The starting design was a 64-residue minibinder that laid two helices against its target, a ketosteroid isomerase family protein from an unclassified Streptomyces.

Starting design: ETIEEEYEREVRAQVTAYLAVAEELAREGTEESREELRFLYAFFLQALRNIRRFYEEELRREQQ

Target: MATNPKYHDIGRSFVQQYYALLNGDAHARKSLANFYTADTSLMTFEGQQFVGQRKITERFETLDLRSQHTLTEIDTQPTQEGGVLVVVLGQVKTDDDPPQTFNQTFVLKPSGESFYVQHDIFRIALQS

A model of the two together, with the target as the first chain:
Amino acid sequence: MATNPKYHDIGRSFVQQYYALLNGDAHARKSLANFYTADTSLMTFEGQQFVGQRKITERFETLDLRSQHTLTEIDTQPTQEGGVLVVVLGQVKTDDDPPQTFNQTFVLKPSGESFYVQHDIFRIALQS
Amino acid sequence: ETIEEEYEREVRAQVTAYLAVAEELAREGTEESREELRFLYAFFLQALRNIRRFYEEELRREQQ
Repeated sequence: MATNPKYHDIGRSFVQQYYALLNGDAHARKSLANFYTADTSLMTFEGQQFVGQRKITERFETLDLRSQHTLTEIDTQPTQEGGVLVVVLGQVKTDDDPPQTFNQTFVLKPSGESFYVQHDIFRIALQS
Repeated sequence: ETIEEEYEREVRAQVTAYLAVAEELAREGTEESREELRFLYAFFLQALRNIRRFYEEELRREQQ
């Protein structure tokens, strides 16, 4: 069996935990790095790439503490080898500024009884 | 802030987020939310293990 039939529950559980931490204080945001691997996890944030847990931790330490994220849609698909593709559409609001739409994509890979983030792509949606 | 103090703050942050999400899922009370709660717990435990591993490595580096 190449795919995990519980991909929906895994993806939704991950997203709920992830954004609860992202919306928390500085320690909560820093702790998000624990979902990434030391060497191979790849984060692309607004077109800039960060490879591995150390670089990703540094990115989380520089995030704007005043931002809050809310989710509008969560889509999940199973991937080969038991992973989960997660696509999120949401809004990020900083202080009294107008909210901005964002998209974020995760690929979760199995590790033991849990999962880690292999890929993470975040982008503010541009108006055309 | 010491390595141990930083460890404790990250653990507390994970616990706080876990309990908030777990309470919401428990309040919903559906079969779907119960299954989501099982995976939430698995993610939570793995995060705690990873935090411990990270800070044990930091302590080891400090002693060298």

All structures and binding changes described here were computed, not measured at the bench.

The binder's first helix ran along target residues Gln16 to Asn34. Its second crossed the charged Lys6, Asp9 and Arg12 of the target and covered a hydrophobic patch formed by target Ile10, Phe14, Phe35 and Phe115. Each design was compared with the parent sequence, the best one up to that point.

The first design was p.Glu10Gln/p.Gln14Leu, in the first helix. Glu10 had formed a salt bridge with target Lys30, and Gln14 had hydrogen-bonded to target Gln17 and Ser31. When these mutations were introduced, predicted binding improved. Gln10 lay against target His27, Lys30 and Ser31, and Leu14 against target Leu21, Ser31 and Phe35. Added hydrophobic contact may have outweighed the lost polar bonds. Both mutations were carried forward.

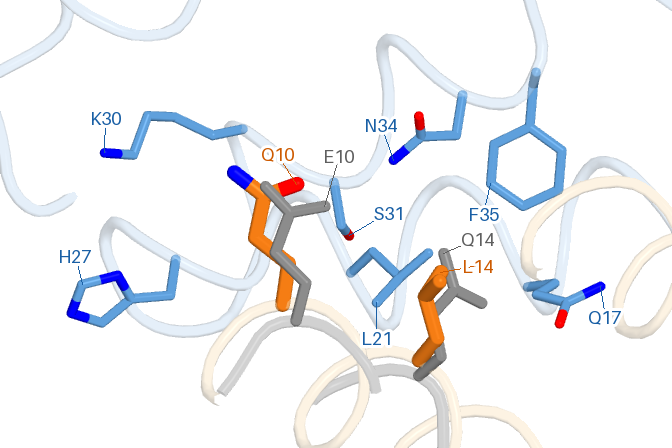
Mutations p.Glu10Gln/p.Gln14Leu, old side chains gray and new ones orange, with target residues including Leu21, Lys30 and Phe35 in blue. The close-ups each come from a single predicted structure, whose polar contacts are dashed; the text goes by what most predictions agree on, which may be fewer bonds.

In the second helix, p.Asn50Leu/p.Ile51Thr replaced two residues that both touched and hydrogen-bonded to target Asn34. Predicted affinity went down. Thr51 still made a hydrogen bond there, but Leu50 lost the one to the target backbone, a plausible cost of a nonpolar side chain.

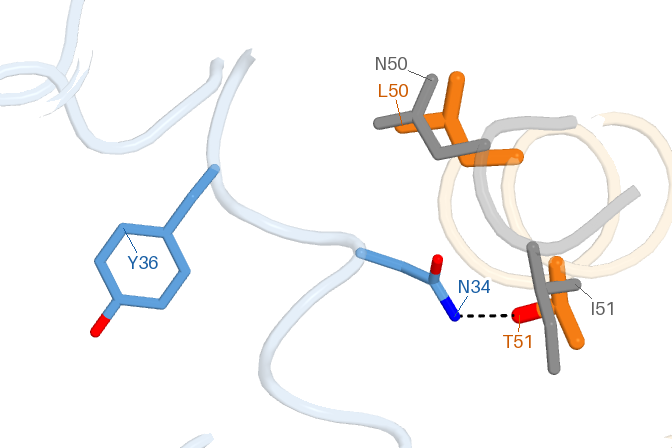
Mutations p.Asn50Leu/p.Ile51Thr beside target Asn34 and Tyr36.

Next came p.Glu36Asp/p.Ala42Val. Glu36 had paired with target Arg12 and hydrogen-bonded to target Gln16, while Ala42 sat against target Ser114. The mutations made modelled binding weaker. The shorter Asp36 kept the salt bridge but missed target Gln16, and Val42 lost a backbone hydrogen bond with target Ser114. Either loss could have contributed.

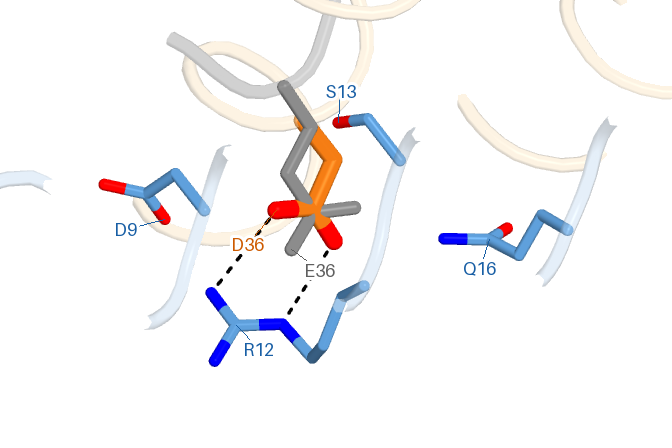
Mutation p.Glu36Asp with target Asp9, Arg12, Ser13 and Gln16.

In p.Leu40Ser/p.Ala47Tyr, the leucine had covered target Ser13 and Gln17, and the alanine had faced target Phe35. With this pair, the binder ended up with far worse predicted binding. Ser40 traded its packing for a backbone hydrogen bond, Tyr47 bonded to the backbone of target Phe115, and binder Leu14 lost its contacts. The bulky tyrosine may have propped the binder away from the surface.

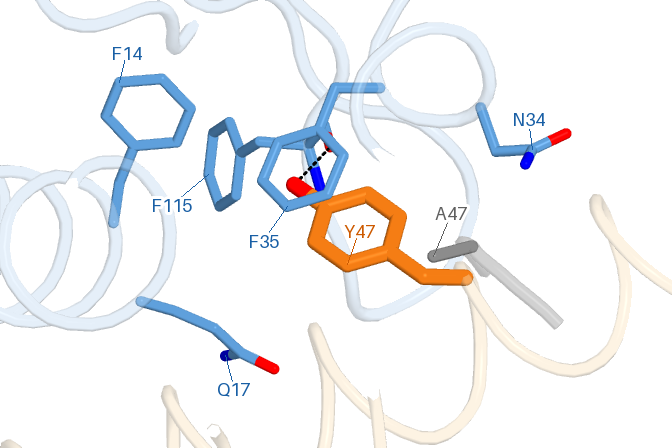
Mutation p.Ala47Tyr near target Phe14, Phe35 and Phe115.

Back in the first helix, p.Glu6Ala/p.Ala13Val changed a glutamate bonded to target His27 and Lys30 and an alanine resting on target Ala28. Once they entered the parent sequence, computed binding declined sharply. Ala6 had no lasting contact, and although Val13 reached target His27, binder Gln10 and Leu14 both slipped off target Ser31. A lost salt bridge, crowding by valine, or both could explain this.

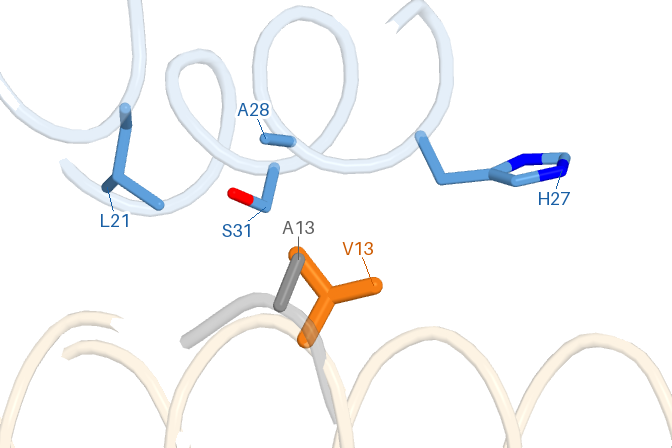
Mutation p.Ala13Val with target His27, Ala28 and Ser31.

The design p.Val21Asp/p.Asn50Gln altered both helices, where Val21 had touched target Gln16 and Asn50 had bonded to the backbone of target Asn34. Predicted affinity fell steeply. The binder could not be placed reliably on the target, so no contacts were available to explain the drop.

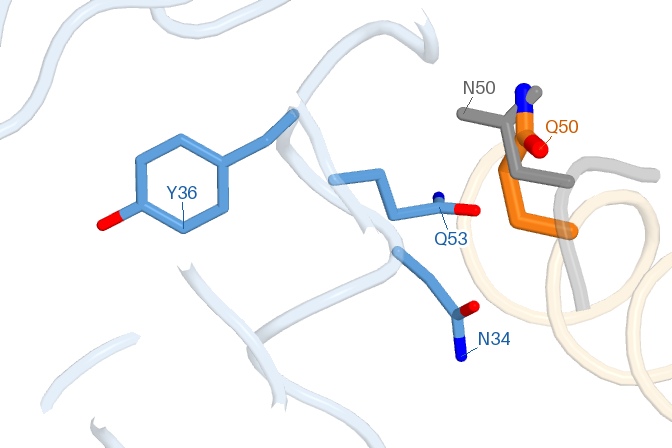
Mutation p.Asn50Gln with target Asn34, Tyr36 and Gln53.

With p.Phe43Met/p.Ile51Ala, the residues replaced were a ring on the target's hydrophobic patch and an isoleucine against target Asn34. Together they made predicted binding stronger. Met43 settled on target Ser13, Phe14 and Phe115, and Ala51 kept a backbone hydrogen bond with target Asn34. Binder Gln46 gained a hydrogen bond to target Ser114, and binder Ala47 reached target Asn34, suggesting that slimmer side chains let the second helix seat better. This became the parent sequence.

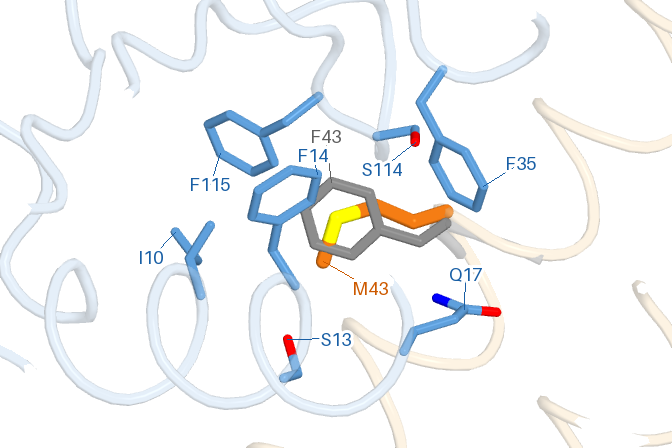
Mutation p.Phe43Met among target Ile10, Ser13, Phe14, Phe35 and Phe115.

Then p.Val21Ala/p.Ala51Phe shortened the valine on target Gln16 and enlarged the new alanine beside target Asn34. The resulting binder was predicted to bind much worse. Ala21 kept its contact, but Phe51 only grazed target Asn34, which also lost its hydrogen bond with binder Gln10. The ring may have fitted poorly there.

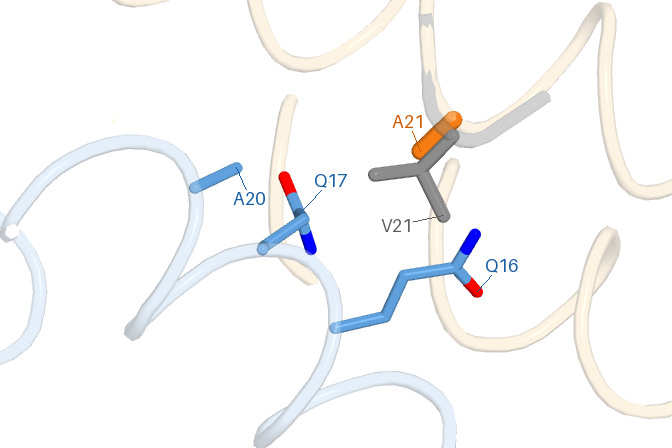
Mutation p.Val21Ala beside target Gln16, Gln17 and Ala20.

In p.Glu32Asp/p.Ala47Phe, Glu32 had hydrogen-bonded to target His8, and Ala47 had nestled against target Asn34 and Phe35. When both were changed, modelled binding declined. Asp32 lost the hydrogen bond, and Phe47 touched target Phe35 while binder Leu14 lost hold of it. As with tyrosine, a ring at position 47 seemed to compete with that leucine.

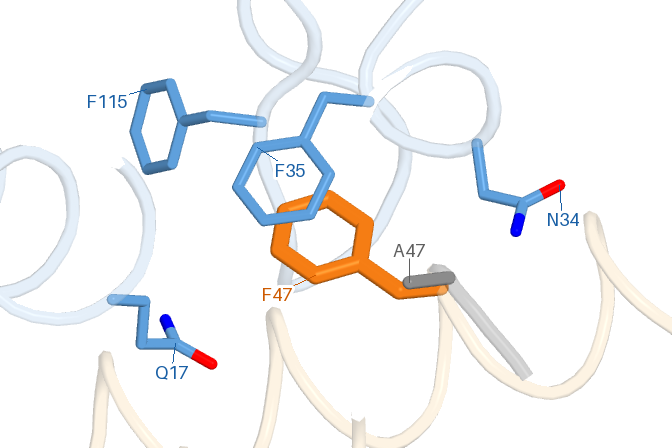
Mutation p.Ala47Phe near target Asn34, Phe35 and Phe115.

The design p.Ala17Met/p.Glu32Asp combined the same aspartate with a change to the alanine on target Leu21. Predicted affinity stayed about level, and the parent sequence was retained. Met17 added contact with target Gln17, while the bond to target His8 was again lost. Unless methionine compensated, that bond mattered little, making Phe47 the likelier problem in the preceding design.

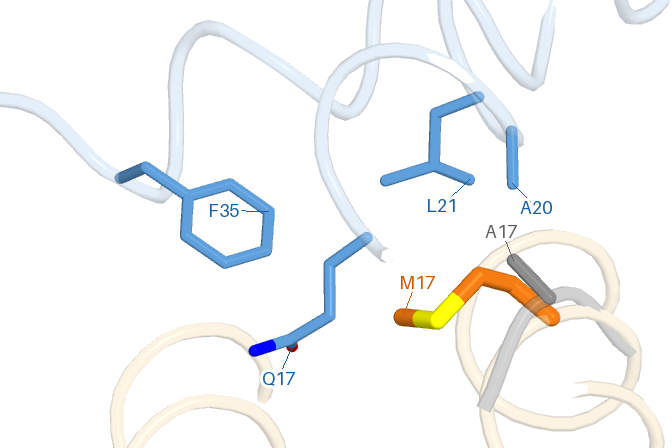
Mutation p.Ala17Met with target Gln17, Ala20 and Leu21.

Both mutations in p.Gln10Trp/p.Val21Leu added bulk to the first helix. Gln10 had contacted target Lys30 and Ser31 and hydrogen-bonded to target Asn34, and Val21 had met target Gln16. They made computed binding weaker. Trp10 spread onto target His27 and Thr57, and Leu21 onto target Gln17, but binder positions 6, 10 and 32 lost hydrogen bonds. The broader contact apparently did not repay those losses.

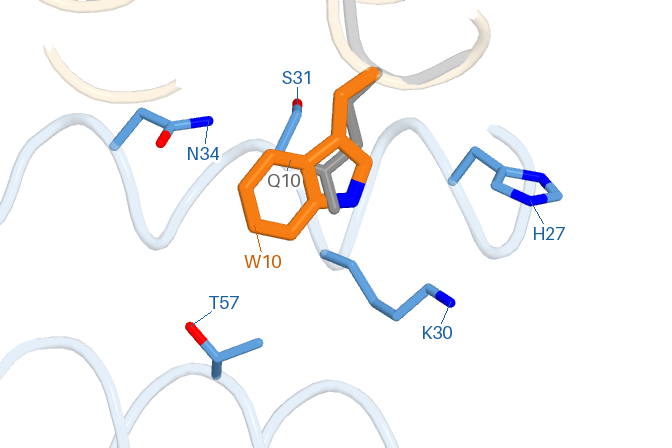
Mutation p.Gln10Trp with target His27, Lys30, Asn34 and Thr57.

Next, p.Glu35Asn/p.Leu40Phe replaced the salt-bridge partner of target Lys6 and the leucine over target Ser13 and Gln17. Here the binder ended up with far poorer predicted binding. Asn35 lost the salt bridge, while Phe40 touched the same residues as leucine had. The missing charge or the rigid ring might have been responsible, but the contacts did not explain so large a drop.

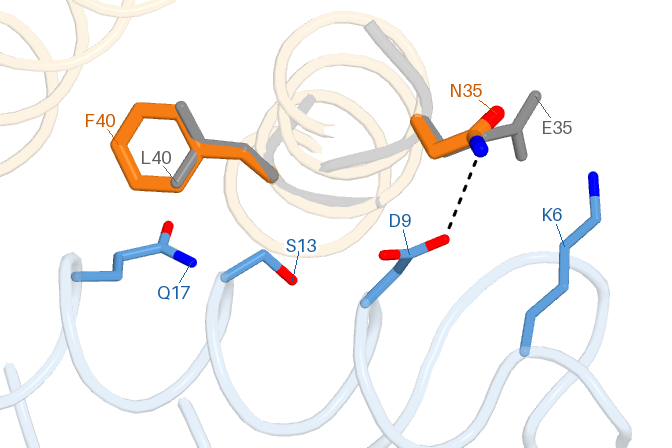
Mutations p.Glu35Asn/p.Leu40Phe with target Lys6, Asp9, Ser13 and Gln17.

In p.Arg9Lys/p.Arg61Ile, Arg9 had leaned on target His27, and Arg61 had sat near the like-charged target Arg54. With these introduced, modelled binding held roughly steady, and the parent sequence stayed. Lys9 preserved its contact and Ile61 removed the charge pairing, while binder Gln46 lost hydrogen bonds. Neither arginine appeared essential.

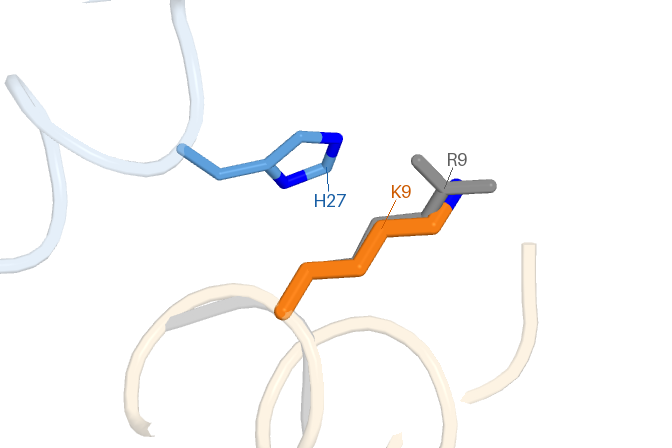
Mutation p.Arg9Lys beside target His27.

The design p.Gln10Lys/p.Ala13Val revisited the glutamine by target Lys30, Ser31 and Asn34 and the alanine on target Ala28. Predicted affinity dropped sharply. Lys10 made only glancing contact, perhaps repelled by target Lys30. Val13 again touched target His27, which lost its bond with binder Glu6. Both designs containing this valine fared badly, although neither isolated it.

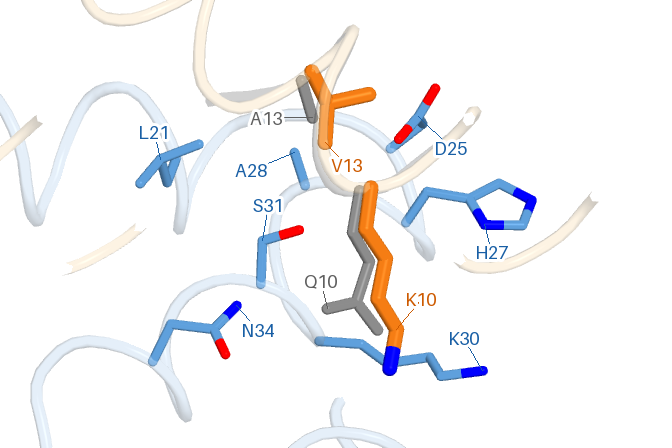
Mutations p.Gln10Lys/p.Ala13Val with target His27, Ala28, Lys30 and Ser31.

With p.Glu35Ile/p.Gln46Ser, the changes fell on the glutamate paired with target Lys6 and the glutamine bonded to target Ser111, Ser114 and Phe115. They made little difference to predicted binding and were not kept. Ile35 lay against target Lys6 and Asp9, and Ser46 scarcely reached target Ser114. Nonpolar contact and relief from repulsion by target Asp9 may have offset the lost bonds.

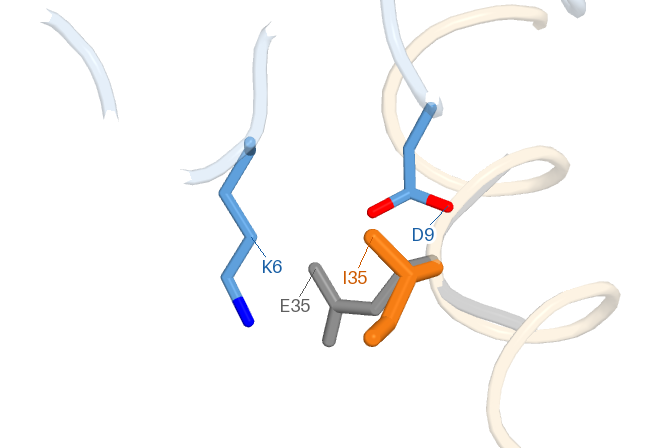
Mutation p.Glu35Ile beside target Lys6 and Asp9.

In p.Leu40Met/p.Ala42Gln, Leu40 had rested on target Ser13 and Gln17, and Ala42 on target Ser114. This binder was expected to bind about as well as the parent sequence, which was kept. Met40 held on to target Gln17, while Gln42 retained the backbone hydrogen bond and reached target Glu113. Both sites seemed to tolerate flexible side chains.

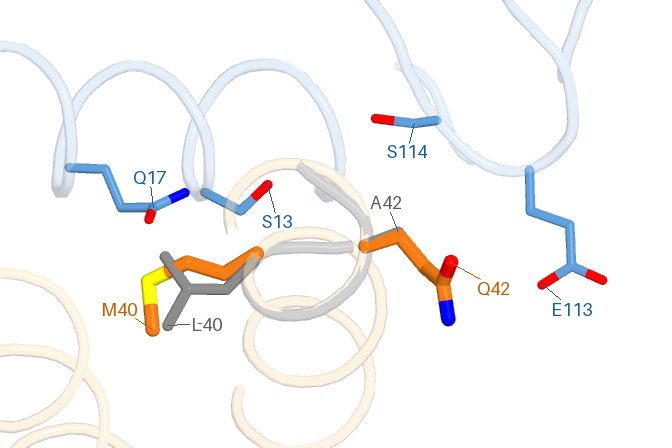
Mutations p.Leu40Met/p.Ala42Gln with target Ser13, Gln17, Glu113 and Ser114.

The best design overall carried p.Glu10Gln/p.Gln14Leu/p.Phe43Met/p.Ile51Ala. It was predicted to bind far better than the starting design, with a confidently modelled interface.

Final design: ETIEEEYERQVRALVTAYLAVAEELAREGTEESREELRFLYAMFLQALRNARRFYEEELRREQQ

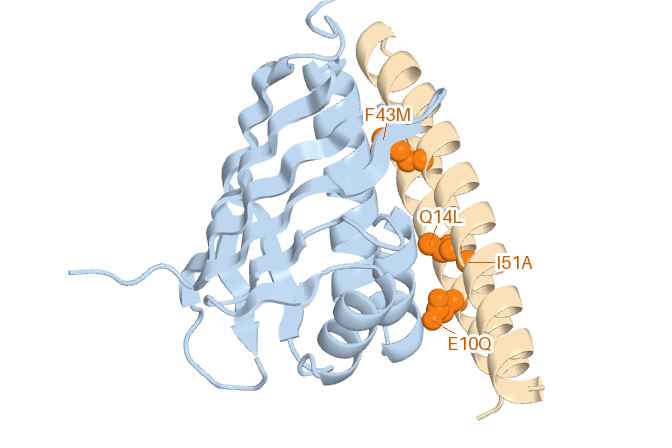
The final complex, with the target pale blue, the binder pale orange and side chains that differ from the start as orange spheres.

Although mutations came in pairs and individual roles remained inferences, the predictions favored a binder centred on medium-sized hydrophobic side chains: Leu14 against target Leu21 and Phe35, Met43 against target Phe14 and Phe115, and leucine or methionine at position 40 over target Gln17. Around these they favored polar binder residues, with Glu6 facing target Lys30, Glu36 facing target Arg12, and Gln10 and Asn50 bonding to target Asn34. Alanine suited binder positions 13, 47 and 51, while positions 9, 17, 32, 35, 46 and 61 allowed some variation. The predictions disfavored designs with rings at 40, 47 or 51, valine at 13 or 42, lysine or tryptophan at 10, or a replacement for binder Val21 or Asn50.